# Fitting a minibinder to a NarL/FixJ response regulator

How do you cover a surface that is both greasy and charged? This site, on a DNA-binding NarL/FixJ family response regulator from Rhodothermales, mixes nonpolar side chains with acidic ones and exposed backbone. A binder has to bury the first without stranding the polar groups. All structures and outcomes here are predictions from modeled complexes, not measurements.

Target sequence: MPDQSTTHIQTFLVDDHPAILEAIRNRIDDTLDVEVCGMATSSDEAFRKIEDMEPDTAVVDISLEDAHGLDLVQNLQSQCPEVQVVVYSMYDEMVYAERAIQAGASGYLMKDQPTEDLIEAIRVVDGGRSS

The starting 79-residue minibinder, our first lead: QPLRDPYRFMFVVPRKPGAEPVPLRLIPRFLDEDGEEVLRTVILKDGRRREARLRPGESATVRLAPDQTLIIRYRRRAQ

A model of the two together, with the target as the first chain:
């Protein structure tokens, strides 16, 4: 019998490295509760698609070629406030975590953490949506 | 004294959709004398300080506002 559940957390991925997008997607595909609903490799593409798709969460790399890293986070907070943003970054947390959270991010992790930590962050930020 | 390489932190601030970001300051982390605990200090928007001491694998919660909580998880890199 096919599973008819629609309770997957809809997650959008933003990173200007396609190989990183595929690695994250492959790990998410192994879960029962998280689904990749779209991907983008630039800030402009990400913003347009996220605005249209209204995912539950967005995983955002802040070293994007076409924008200063936190600009996308700020724009999403302003224009798509229902989307929970998790920043996934090579940048040291001592430099960027405070700024990301102040810009509107709901999470911050470094990319050299296991992908399981990213998936846990997605679950936690989505769980915080309910009251 | 701060060590860079073995430390990874996950910061999560679950919030209601549309809630405004809560200003906060994160103070640089410090190890205890044994090098096993990390002190994290958060300064709230009203100037109050909250502190958490974390060993690898531990989490702490910090209330930022009545309906917003910061969750800090500390991970030490595998060998």

Every substitution is in the binder and is judged against the current lead.

## Methionine in place of Arg4, serine of Gly18, tyrosine of Arg25, lysine of Arg29

Arg4 has no lasting contact, Gly18 hydrogen-bonds to the backbone of target Pro81, and Arg25 and Arg29 form salt bridges with target Glu98 and Glu93. Is this variant a stronger binder or a weaker one?

Prediction: Much weaker. No reliable pose emerges, and the blame cannot be divided among the substitutions.

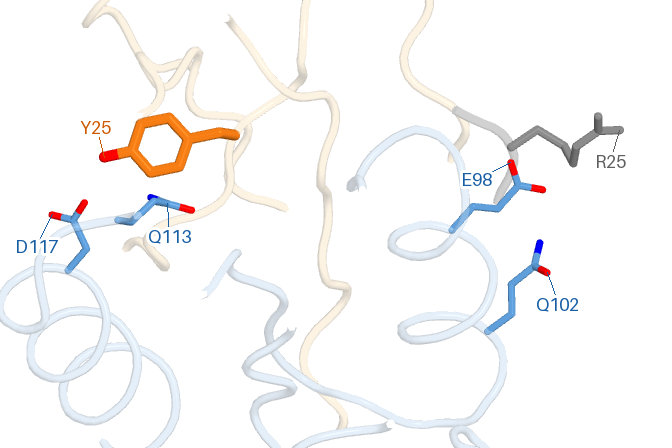
Tyrosine in place of Arg25, overlaid on the lead's pose near target Glu98 and Gln102, with the old side chain gray, the new orange and target residues blue. The close-ups each come from a single predicted structure, whose polar contacts are dashed; the text counts only contacts that most of the models share.

## Leucine in place of Gly18

This loop glycine meets target Pro81 backbone to backbone. Is binding preserved, improved or reduced?

Prediction: Sharply reduced. The complex becomes uncertain, perhaps because the loop needs a backbone shape that glycine adopts more easily.

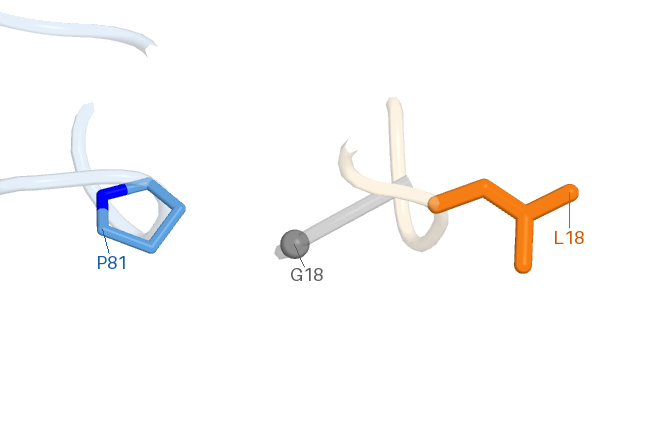
Leucine in place of Gly18, overlaid on the lead's pose beside target Pro81.

## Asparagine in place of Lys16, isoleucine of Leu26

Lys16 only grazes the target. Leu26 rests on target Ala97 and Glu98, and its backbone bonds to the latter. Is the pair harmful or helpful?

Prediction: Very harmful, apparently. The binder finds no convincing placement. Isoleucine's branch might crowd the target helix, but Asn16 could equally be responsible.

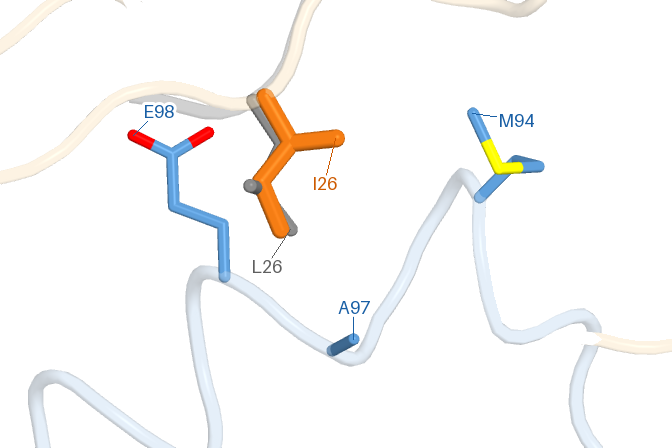
Isoleucine in place of Leu26, with target Met94, Ala97 and Glu98.

## Glutamine in place of Arg40

Arg40 forms a salt bridge with target Glu93. How does glutamine change affinity?

Prediction: It probably raises it greatly, and this variant becomes the lead. Gln40 has no stable contact, but binder Phe9 and Phe11 now lie against target Met94. Removing the long, charged side chain may let those rings settle, outweighing the lost bridge.

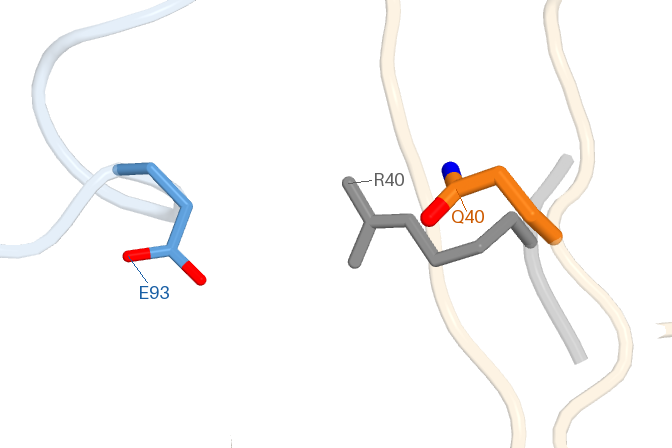
Glutamine in place of Arg40, with target Glu93.

## Leucine in place of Phe11, valine of Pro21

Phe11 covers target Glu93, Met94 and Ala97 and pairs with the backbone of Tyr108. Pro21 touches target Gln77, Gln102 and Gly104. Should this variant bind worse?

Prediction: Yes, far worse. No dependable complex forms. A smaller nonpolar anchor, a looser loop or both could explain it.

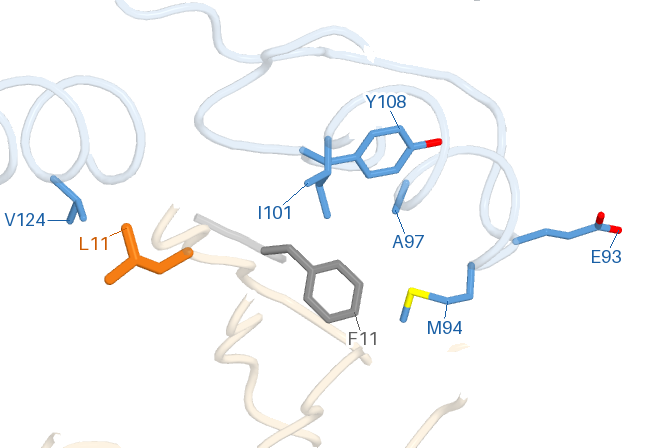
Leucine in place of Phe11, with target Glu93, Met94, Ala97 and Tyr108.

## Arginine in place of Phe9, glutamate of Arg15

Phe9 sits on target Glu93 and Met94. Arg15 hydrogen-bonds with target Gln77, Gln84 and Gly104. Stronger or weaker?

Prediction: Far weaker. The pose is unresolved. Glutamate cannot donate hydrogen bonds as arginine does, and Arg9 brings charge to a methionine contact; either might be costly.

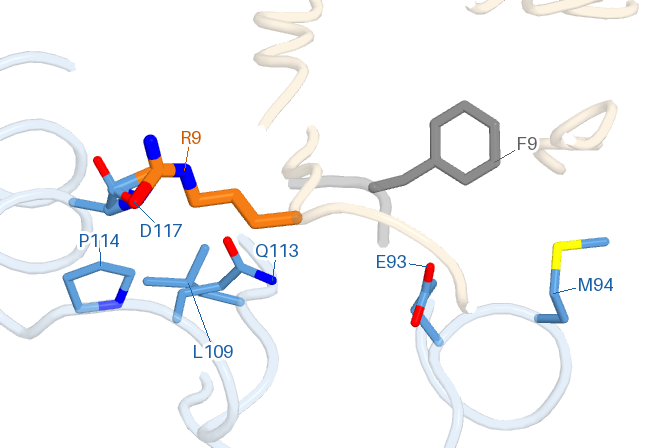
Arginine in place of Phe9, with target Glu93, Met94 and Leu109.

## Tryptophan in place of Val13, threonine of Pro14, asparagine of Lys16, tyrosine of Pro23

Val13 touches target Ile101 and pairs with the backbone of Ser106. Lys16 leans on target Ser131, while both prolines merely skim the surface. Is binding preserved, improved or reduced?

Prediction: Greatly reduced. No trustworthy pose remains. Tryptophan may be too bulky here, though losing the prolines could also slacken the loop.

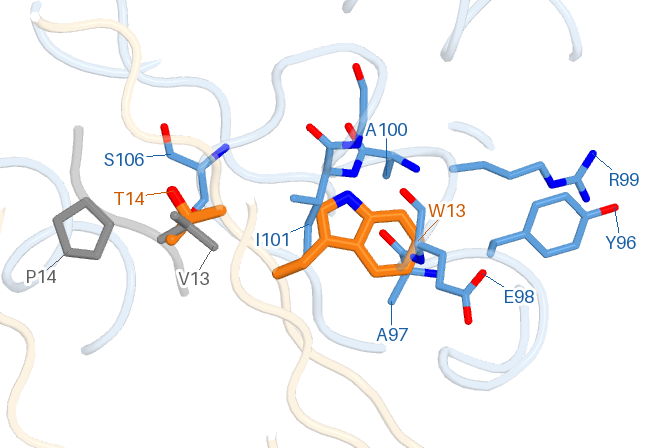
Tryptophan in place of Val13 and threonine of Pro14, overlaid on the lead's pose near target Ile101 and Ser106.

## Tryptophan in place of Arg8, aspartate of Phe9

Arg8 forms a salt bridge with target Asp112 and touches Met110 and Gln113. Phe9 lies on target Glu93 and Met94. Harmful or helpful?

Prediction: Harmful, apparently. The binder shifts: Trp8 reaches target Asp92, Glu93 and Met94, while Asp9 moves to Leu109. The salt bridge disappears, and binder Phe11 leaves Met94. Tryptophan may be taking the spot the phenylalanines held, pulling the strand out of position.

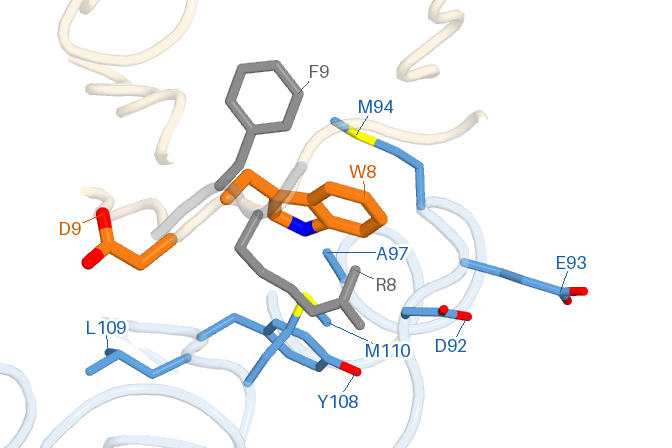
Tryptophan in place of Arg8 and aspartate of Phe9, with target Glu93, Met94, Leu109 and Met110.

## Serine in place of Phe9 and Arg15, leucine of Pro28, asparagine of Arg75

Phe9 and Pro28 touch target Met94, Arg15 bonds to target Gln77, Gln84 and Gly104, and Arg75 pairs with target Asp117. How does affinity change?

Prediction: It probably falls steeply. The binder has no clear position, plausibly because several anchors vanish together.

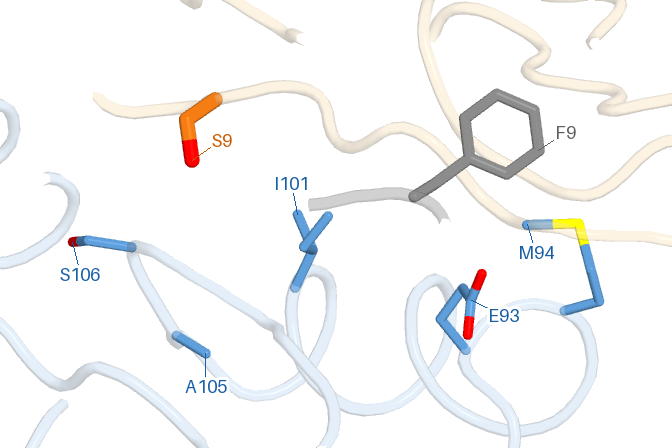
Serine in place of Phe9, overlaid on the lead's pose near target Glu93 and Met94.

## Lysine in place of Tyr7

Tyr7, in the binder's first strand, has no persistent target contact. Should the variant bind worse than the lead?

Prediction: Yes, much worse. The pose becomes unreliable, which the contacts do not explain. Tyrosine may support the binder's own fold.

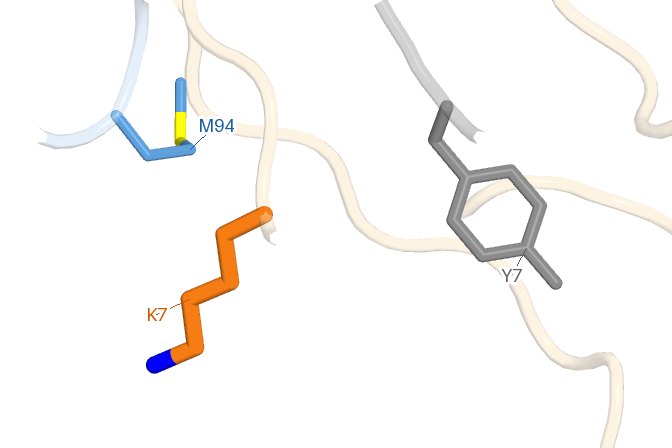
Lysine in place of Tyr7, overlaid on the lead's pose near target Met94.

## Tyrosine in place of Gly18

Gly18 still makes its backbone bond to target Pro81. Does tyrosine give a stronger binder or a weaker one?

Prediction: A much weaker one. As with leucine, no credible pose results, suggesting little tolerance for bulk here.

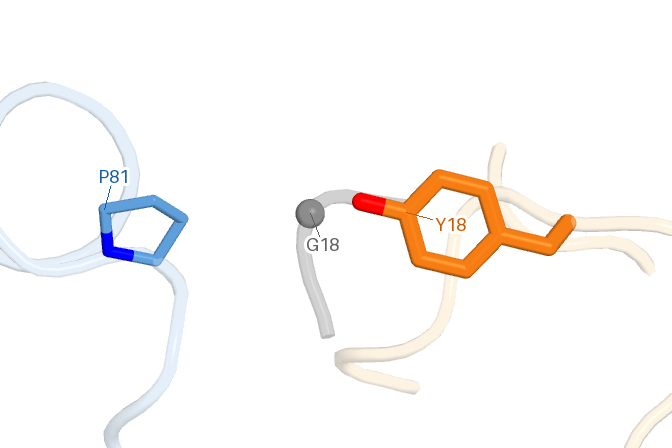
Tyrosine in place of Gly18, overlaid on the lead's pose beside target Pro81.

## Histidine in place of Arg8, tyrosine of Arg25

These arginines form salt bridges with target Asp112 and Glu98, respectively. Is binding preserved, improved or reduced?

Prediction: Strongly reduced. Both rings touch the same target residues as before, but neither bridge survives. Contact alone seems a poor replacement for charge pairing, although the two losses cannot be separated.

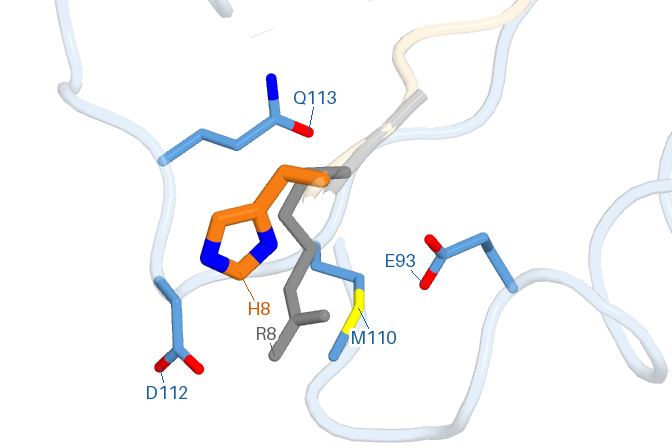
Histidine in place of Arg8, with target Met110, Asp112 and Gln113.

## Glutamine in place of Met10, proline of Lys45

Met10 lies against target Leu109 and Asp117; Lys45 has no regular target partner. Harmful or helpful?

Prediction: Helpful, apparently, and both substitutions enter the lead. Gln10 keeps methionine's contacts and adds hydrogen bonds to target Gln113 and Asp117. An amide plausibly suits this partly polar spot, though Pro45 might contribute by stiffening its loop.

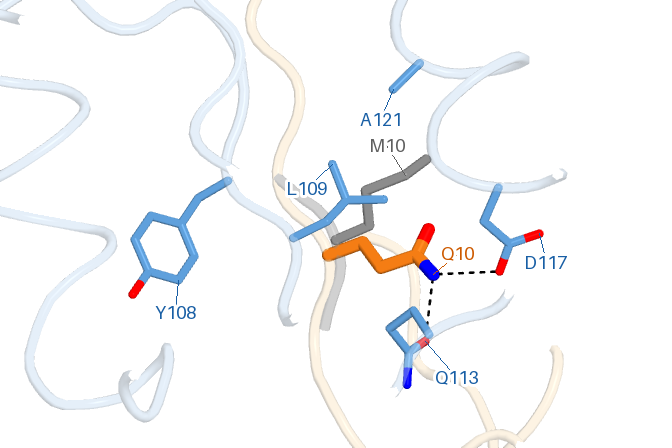
Glutamine in place of Met10, with target Leu109, Gln113 and Asp117.

## Glutamate in place of Ile27 and Arg48, valine of Pro56, tyrosine of Arg75

Only Arg75 consistently engages the target, through a salt bridge with Asp117. How does this set change affinity?

Prediction: It probably raises it, and all four are carried forward. Tyr75 hydrogen-bonds to target Asp112 and rests on Gln113, while binder Gln10 lets go of Asp117. The tyrosine may explain the gain, but the other substitutions could act indirectly.

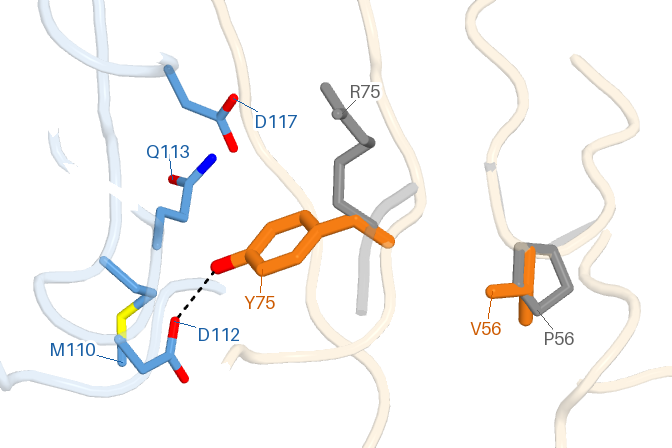
Tyrosine in place of Arg75 and valine of Pro56, with target Asp112, Gln113 and Asp117.

## Valine in place of Gln10

Gln10 touches target Leu109 and hydrogen-bonds to Gln113. Should valine bind worse?

Prediction: Yes, worse than the lead. Val10 keeps the Leu109 contact but loses the hydrogen bond, supporting the idea that this position benefits from a polar tip.

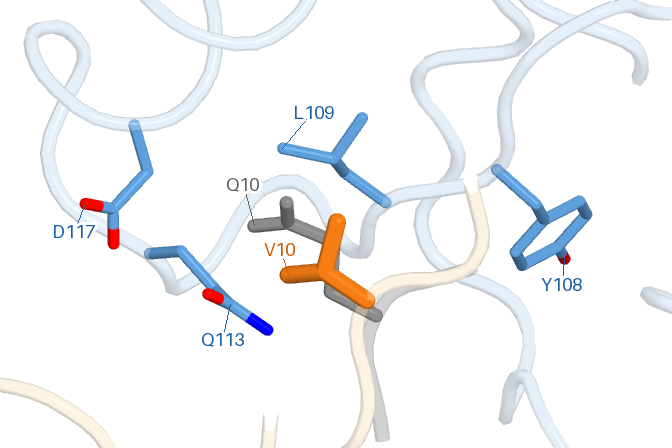
Valine in place of Gln10, with target Leu109 and Gln113.

## Methionine in place of Leu26

Leu26 meets target Glu98 through both packing and a backbone hydrogen bond. Stronger or weaker?

Prediction: Neither; it binds about equally, and the lead stands. Met26 retains the bond but not the packing, and binder Val13 loses touch with target Ile101. The backbone bond may be what matters most here.

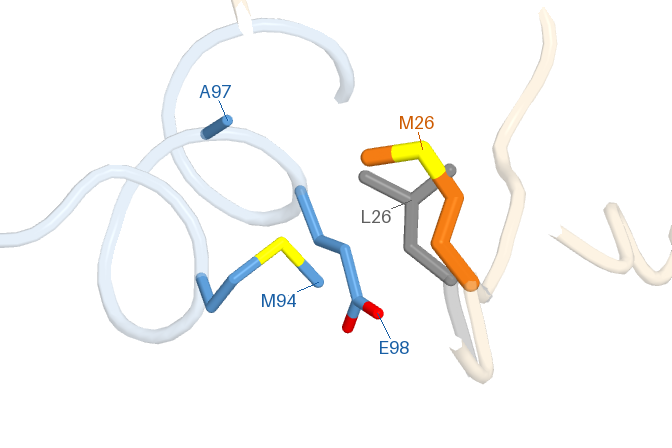
Methionine in place of Leu26, with target Met94, Ala97 and Glu98.

## Arginine in place of Lys16, isoleucine of Ala78

Lys16 hydrogen-bonds to the backbone of target Ser131, and binder Ala78 bonds backbone to backbone with target Asp112. Is binding preserved, improved or reduced?

Prediction: Preserved, so the lead is unchanged. Ile78 adds packing on target Asp112, Gln113 and Pro114, but Arg16 gives up Ser131. Target Gln113 swaps its hydrogen bond from binder Gln10 to Arg73. Gains and losses may cancel.

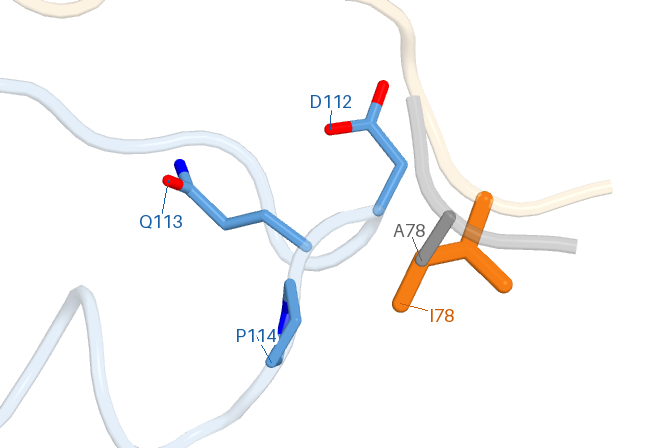
Isoleucine in place of Ala78, with target Asp112, Gln113 and Pro114.

## Tyrosine in place of Gly18, alanine of Val22

Gly18 bonds to target Pro81, and Val22 just brushes target Ile101. Harmful or helpful?

Prediction: Very harmful, apparently. Tyr18 hydrogen-bonds to target Glu82, but the Pro81 bond is gone, and binder Arg8 and Phe9 leave target Glu93. Given the earlier tyrosine result, position 18 is the likelier cause.

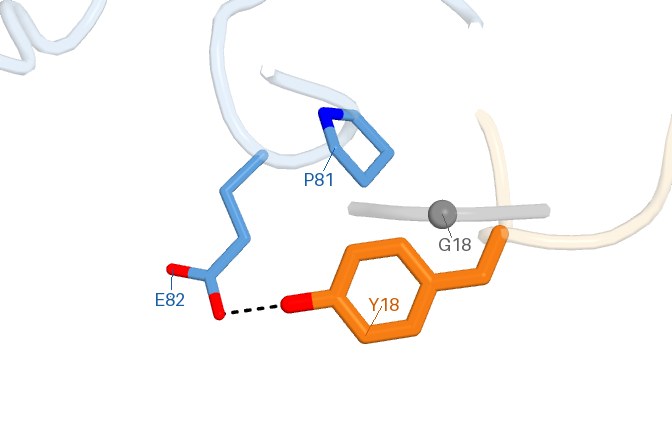
Tyrosine in place of Gly18, with target Pro81 and Glu82.

## What this target wants

The best design carries Gln10, Glu27, Gln40, Pro45, Glu48, Val56 and Tyr75. Its modeled interface is confident, and it is predicted to bind far better than the start.

Final sequence: QPLRDPYRFQFVVPRKPGAEPVPLRLEPRFLDEDGEEVLQTVILPDGERREARLRVGESATVRLAPDQTLIIRYYRRAQ

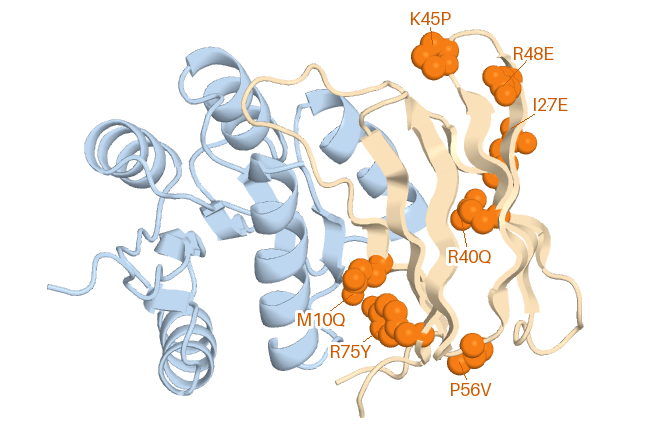
The final complex, with the target pale blue, the binder pale orange and the changed side chains as orange spheres.

The predictions favor a binder whose Phe11 and Val13 pair with the backbone of target Tyr108 and Ser106, with aromatic rings at 9 and 11 covering the helix at Glu93, Met94 and Ala97. They favor keeping binder Arg8 and Arg25 opposite target Asp112 and Glu98, and Arg15 donating hydrogen bonds near target Gly104. Much of that evidence comes from combined substitutions, as does the support for Tyr75.

Single substitutions speak more clearly: the models prefer glycine at 18, tyrosine over lysine at 7, glutamine over valine at 10 and glutamine over arginine at 40, while 26 accepts leucine or methionine. They argue against adding bulk at 18, and against assuming that every salt bridge helps or that a residue without target contacts is free to change.